The starting design is a helical minibinder of 66 residues, set against a bacterial gluconate 2-dehydrogenase subunit 3 family protein.

Target sequence: MADIERRALMKGAALGALAFTVSGTTVMLTASQARARNVPYRMLKEHEAETLAALGETLVPGARDAGMAHFIDQQISVPPEEALLQARILNVRPPFANLYRAAIGVVDRASDKIHGKRFAGLSADTQREFVNLMRQNKLEGWQGGPPGAFVYTVLRSDAVDVVYSTMDGYEMLGVPYMPHVAPDRRW

Starting binder sequence: SLEETLMQYAMYLFNKVARIKKGREEYDKYMAAYFEAKGNGASDEEKHAIIFEMIDFFIDLIIENS

The binder rests on its first and third helices. Helix 1 lies along the target's Gln86, Ile89, Leu90 and Asn91 and reaches Asp168 and Gly169. Helix 3 covers the target's Phe150, Thr153 and Val160 and forms salt bridges with Arg135 and Arg156.

Every structure here is computed, and every gain, loss or neutral effect is a calculated estimate, not a measurement. Each step makes one swap in the best binder so far, called the incumbent.

## Step 1: Ile63→Lys

Ile63, late in helix 3, sits against the target's Val160. Swapping it for lysine is predicted to destabilize the complex greatly. No reliable pose emerges, but a charged side chain probably fares poorly beside the nonpolar valine.

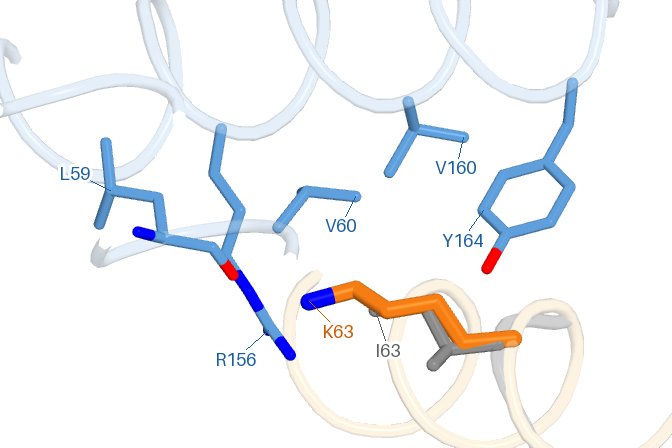
Ile63→Lys laid onto the incumbent's pose, with the old side chain gray, the new one orange, and target residues including Val60, Val160 and Tyr164 blue. Here and below, any dashes link polar atoms that lie close in one sampled model; the discussion ignores those that don't recur across predictions.

## Step 2: Tyr9→Phe

On helix 1, Tyr9 contacts the target's Gln86, Ile89 and Ser157, making a hydrogen bond to the serine. Phenylalanine, the same ring without the hydroxyl, is computed to be unfavorable. The variant's placement is uncertain, though the missing hydrogen bond is the likely cost.

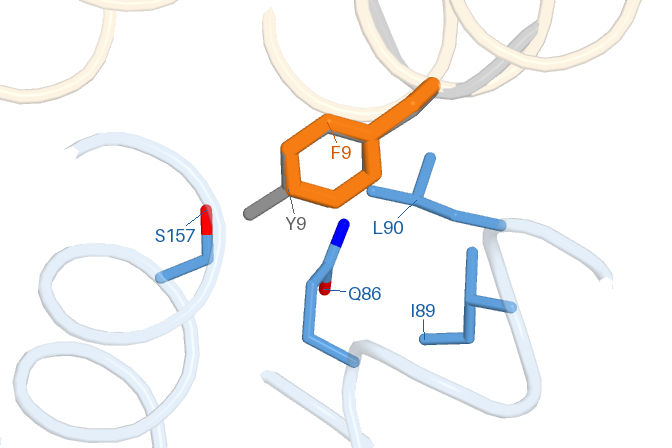
Tyr9→Phe on the incumbent's pose, with target Gln86, Ile89, Leu90 and Ser157.

## Step 3: Asp56→Arg

Asp56 on helix 3 forms salt bridges with the target's Arg135 and Arg156, a hydrogen bond to Tyr152 and a backbone hydrogen bond with Arg156. Reversing its charge is computed to be highly unfavorable, and leaves no trustworthy pose. Arginine would presumably repel the two positive side chains that aspartate attracts.

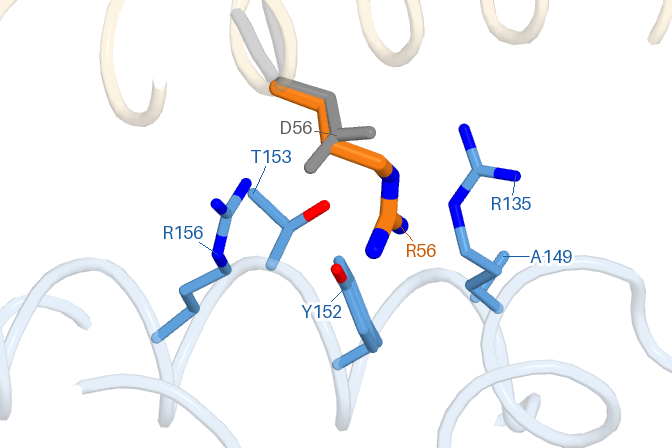
Asp56→Arg on the incumbent's pose, among target Arg135, Tyr152 and Arg156.

## Step 4: Phe52→Val

The ring of Phe52, also on helix 3, lies on the target's Phe150 and Thr153. A large destabilization is predicted with valine, and the binder cannot be placed with confidence. Although hydrophobic, valine is probably too short to cover the same surface.

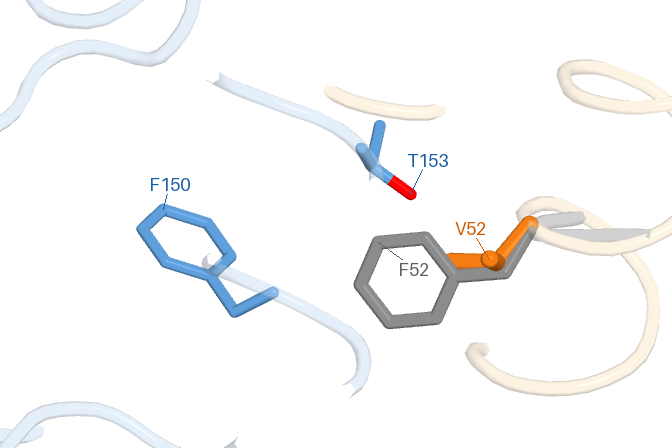
Phe52→Val on the incumbent's pose, beside target Phe150 and Thr153.

## Step 5: Met11→Leu

Met11 belongs to helix 1 and has no lasting contact with the target. Leucine here is computed to be unfavorable and gives no dependable pose. The interface contacts do not explain this loss.

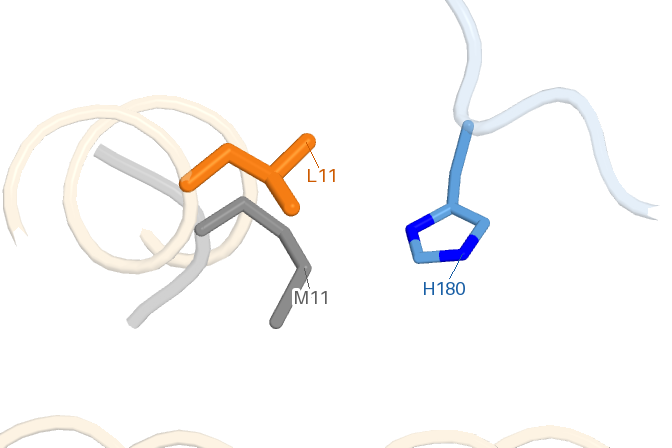
Met11→Leu, shown with target His180.

## Step 6: Ser66→Gly

The binder's last residue, Ser66, sits in a loop against the target's Tyr164. Glycine is predicted to destabilize the complex. The pose is unresolved, but removing the side chain may sacrifice that contact and loosen the chain end.

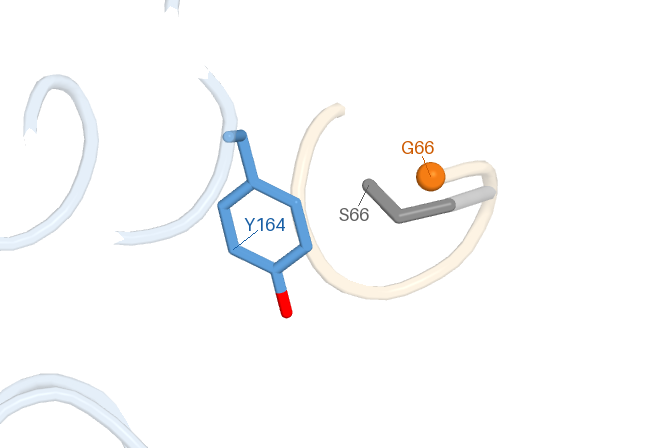
Ser66→Gly on the incumbent's pose, next to target Tyr164.

## Step 7: His48→Gln

His48 on helix 3 makes no consistent contact with the target. With glutamine, predicted stability is essentially unchanged. The binder shifts, but the new side chain finds no steady partner either, which may be why it matters so little. The starting design remains the incumbent.

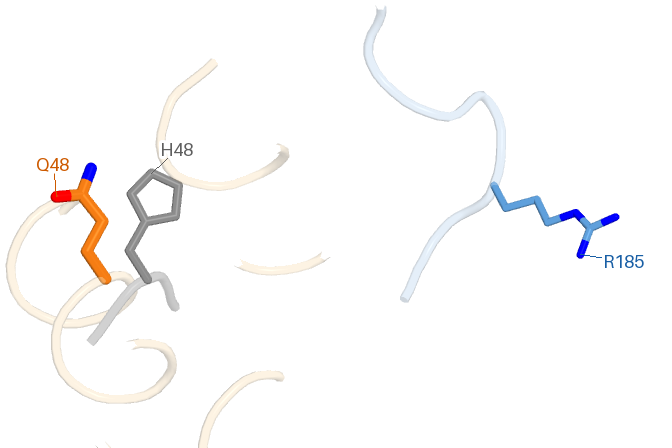
His48→Gln, shown with target Arg185.

## Step 8: Leu2→His

At the start of helix 1, Leu2 only grazes the target's Leu90 and Phe150. Histidine is computed to be very unfavorable, and no clear pose results. A polar ring may suit these nonpolar neighbors badly, though such light contact hardly accounts for the size of the loss.

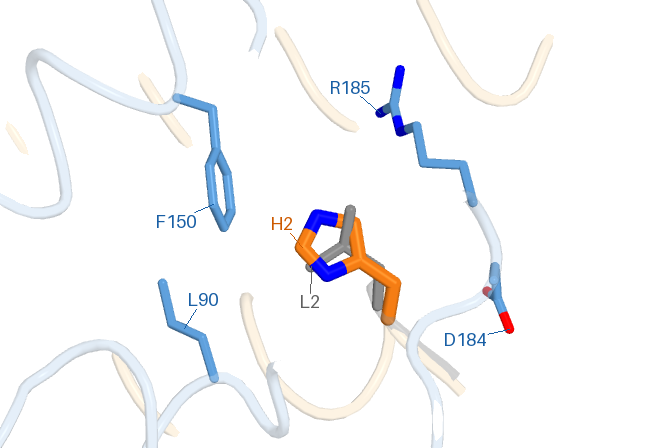
Leu2→His on the incumbent's pose, with target Leu90 and Phe150.

## Step 9: Tyr12→Asn

Tyr12 on helix 1 hydrogen-bonds to the backbone of the target's Thr166 and leans on Gly169. The swap to asparagine is predicted to destabilize the complex. Where this variant sits is unclear, but its shorter side chain probably cannot reach the same partners.

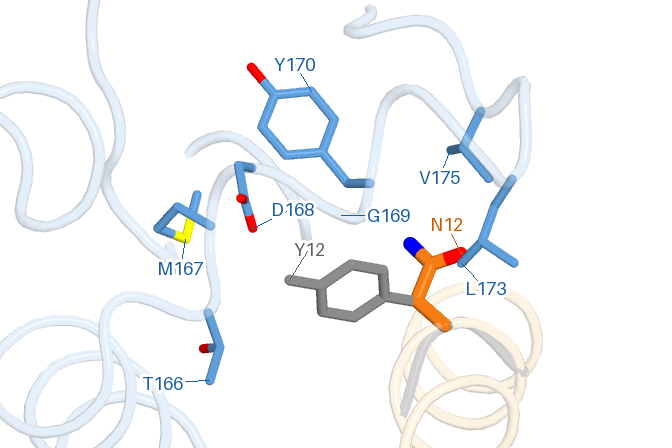
Tyr12→Asn on the incumbent's pose, near target Thr166 and Gly169.

## Step 10: Thr5→Met

Thr5 on helix 1 touches the target's Leu90 and hydrogen-bonds to Asn91, a loop residue. Methionine is predicted to stabilize the complex greatly, and this variant becomes the incumbent.

Met5 gives up the hydrogen bond but lies against both target residues. The binder also shifts, bringing its Leu2 onto the target's Phe150 and its Ile55 onto the target's Thr153. A long, flexible, nonpolar side chain appears to seat the binder better, with the broader packing outweighing one polar bond.

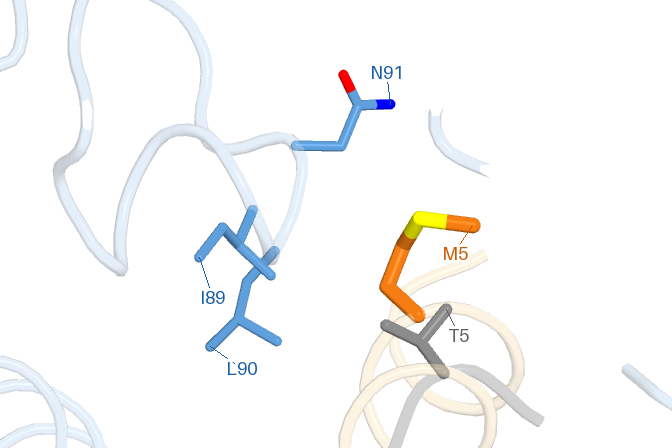
Thr5→Met, with target Ile89, Leu90 and Asn91.

## Step 11: Gln8→Asn

In the new incumbent, Gln8 on helix 1 rests on the target's Pro176. Asparagine keeps the amide on a side chain one carbon shorter. The swap is computed to be highly favorable and is carried forward with Met5.

Asn8 merely brushes the target's Leu173, and the pose moves again. The shorter side chain may let helix 1 settle more comfortably, but its own contacts do not explain the gain.

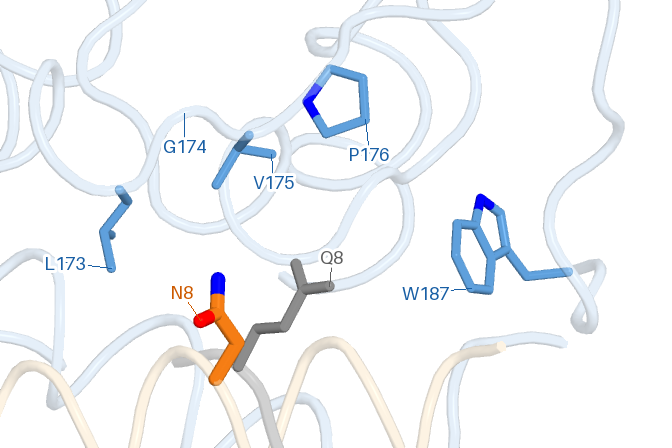
Gln8→Asn, with target Leu173 and Pro176.

## Step 12: Met5→Thr

Met5, lying against the target's Leu90 and Asn91, returns to threonine while the binder keeps Asn8. Strong destabilization is predicted, with no reliable pose. Methionine's packing seems to remain important after the change at position 8, and Met5 stays.

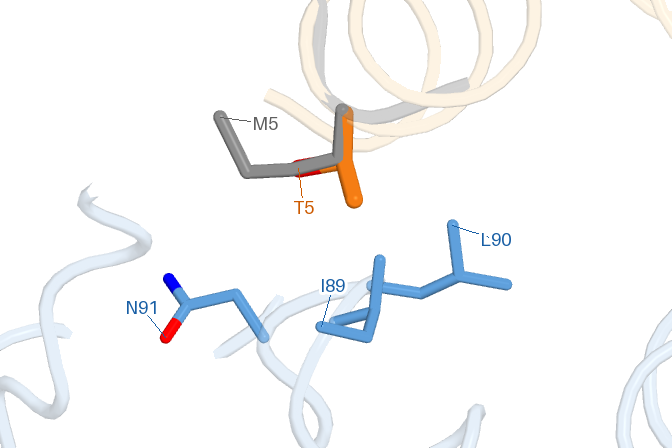
Met5→Thr on the incumbent's pose, with target Ile89, Leu90 and Asn91.

## Step 13: Tyr12→Trp

Tyr12 now hydrogen-bonds to the target's backbone at Thr166 and Gly169 and nestles against Gly169, Tyr170 and Leu173. Tryptophan is computed to be very unfavorable. In a shifted pose it meets the target's His180 instead, and the binder's Asp56 loses its packing against the target's Tyr152. The larger ring probably cannot reproduce tyrosine's fit or its hydrogen bonds.

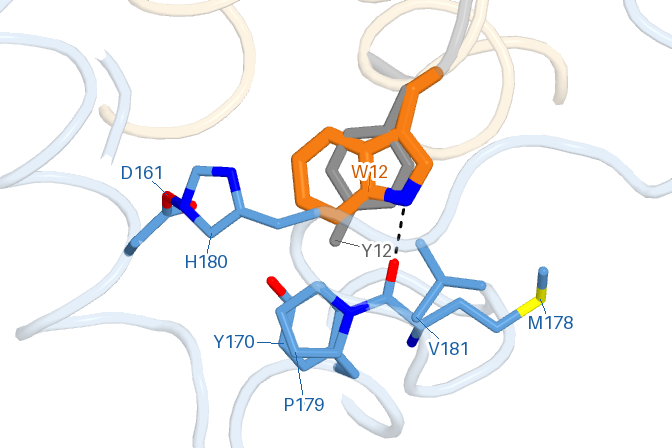
Tyr12→Trp with the old binder laid onto the new pose, near target Tyr170 and His180.

## Step 14: Tyr12→Ser

The same tyrosine, with its two bonds to the target's backbone, is swapped for serine, which offers a hydroxyl without a ring. This is predicted to destabilize the complex severely. The binder moves and Ser12 holds no steady contact, suggesting that the hydroxyl helps this incumbent only when carried far enough to reach the target.

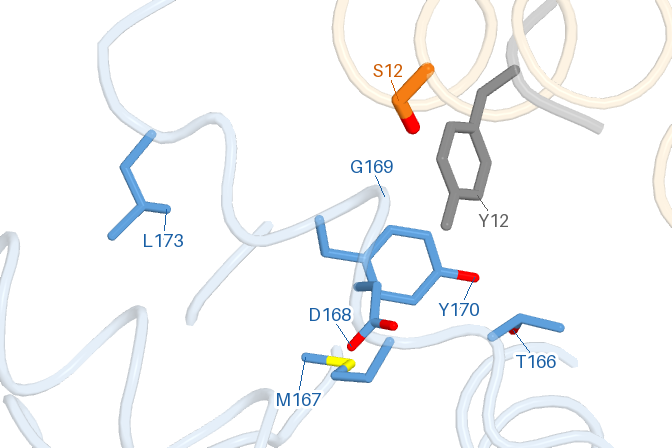
Tyr12→Ser, with target Thr166, Gly169, Tyr170 and Leu173.

## Step 15: Ser66→Leu

Ser66 still touches the target's Tyr164. Leucine at this terminal position is computed to be highly unfavorable, and the pose becomes uncertain. Since glycine also loses ground, the site may prefer a small polar side chain to either extra bulk or none at all.

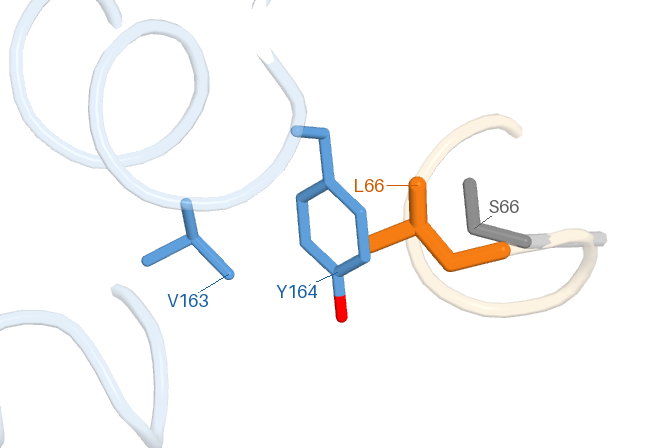
Ser66→Leu on the incumbent's pose, beside target Val163 and Tyr164.

## Step 16: Phe52→Val

This swap recurs in a binder carrying Met5 and Asn8, where Phe52 covers the target's Ala149, Phe150 and Thr153. Once more it is predicted to destabilize the complex greatly, leaving no convincing placement. The changes on helix 1 apparently cannot make up for the broad ring on helix 3.

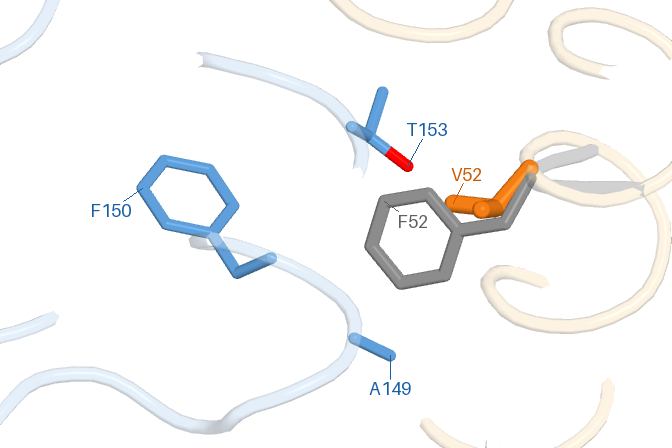
Phe52→Val on the incumbent's pose, with target Ala149, Phe150 and Thr153.

## Step 17: Ile59→Leu

Ile59 on helix 3 sits against the target's Arg156, Ser157 and Val160. Its isomer leucine is computed to be favorable and joins Met5 and Asn8 in the incumbent.

Leu59 keeps the same three partners, while the binder's Ile63 regains contact with the target's Val160. Leucine branches farther from the backbone and generally suits helices better, so a closer fit or a steadier helix could underlie the gain.

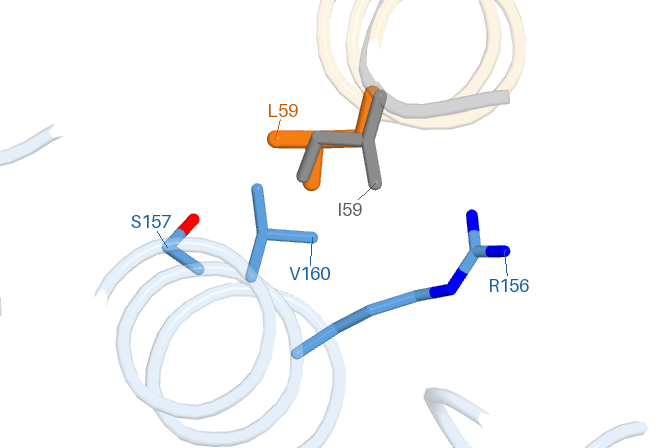
Ile59→Leu, with target Arg156, Ser157 and Val160.

## Step 18: Tyr12→Val

With Leu59 in place, Tyr12 makes only glancing contact with the target's Met167. Valine is computed to be about neutral, so the incumbent stands. Val12 has no steady partner, the pose shifts, and the binder's Asp56 loses its backbone hydrogen bond with the target's Arg156. Tyrosine is probably dispensable here because it has already let go of the contacts it made in earlier incumbents.

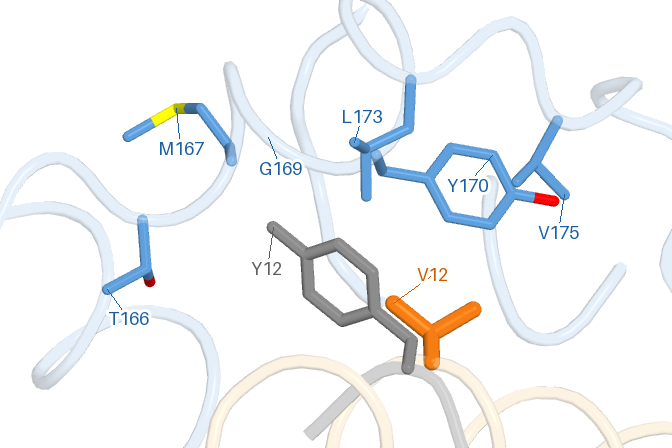
Tyr12→Val, with target Met167, Tyr170 and Leu173.

## The final design and what the target wants

The best design carries Thr5→Met, Gln8→Asn and Ile59→Leu. Together they are predicted to stabilize the complex greatly relative to the start, and the interface is modelled with confidence.

Final binder sequence: SLEEMLMNYAMYLFNKVARIKKGREEYDKYMAAYFEAKGNGASDEEKHAIIFEMIDFFLDLIIENS

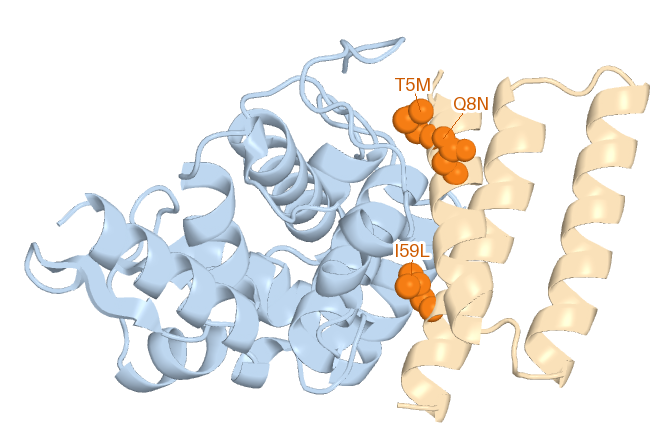
The whole final complex, with the target pale blue, the binder pale orange and the side chains that differ from the start as orange spheres.

On helix 1, the predictions favor nonpolar side chains facing the target's Leu90 and Phe150: leucine at position 2 and methionine at 5, alongside the unvaried Leu6. They prefer tyrosine at 9, whose hydroxyl reaches the target's Ser157, and asparagine over glutamine at 8.

On helix 3, they favor phenylalanine at 52 over the target's Phe150 and Thr153, with leucine at 59 and isoleucine at 63 around its Val160. The target's Arg135 and Arg156 are met by the binder's acidic Glu53, Asp56 and Asp60, of which only Asp56 is tested. A small serine suits the chain end beside the target's Tyr164.

The predictions argue against positive charge at binder positions 56 and 63, histidine at 2, a small side chain at 52, leucine at 11, and glycine or leucine at 66. They also favor keeping Tyr12 wherever it bonds to the target's backbone, so its value has to be judged in the current pose.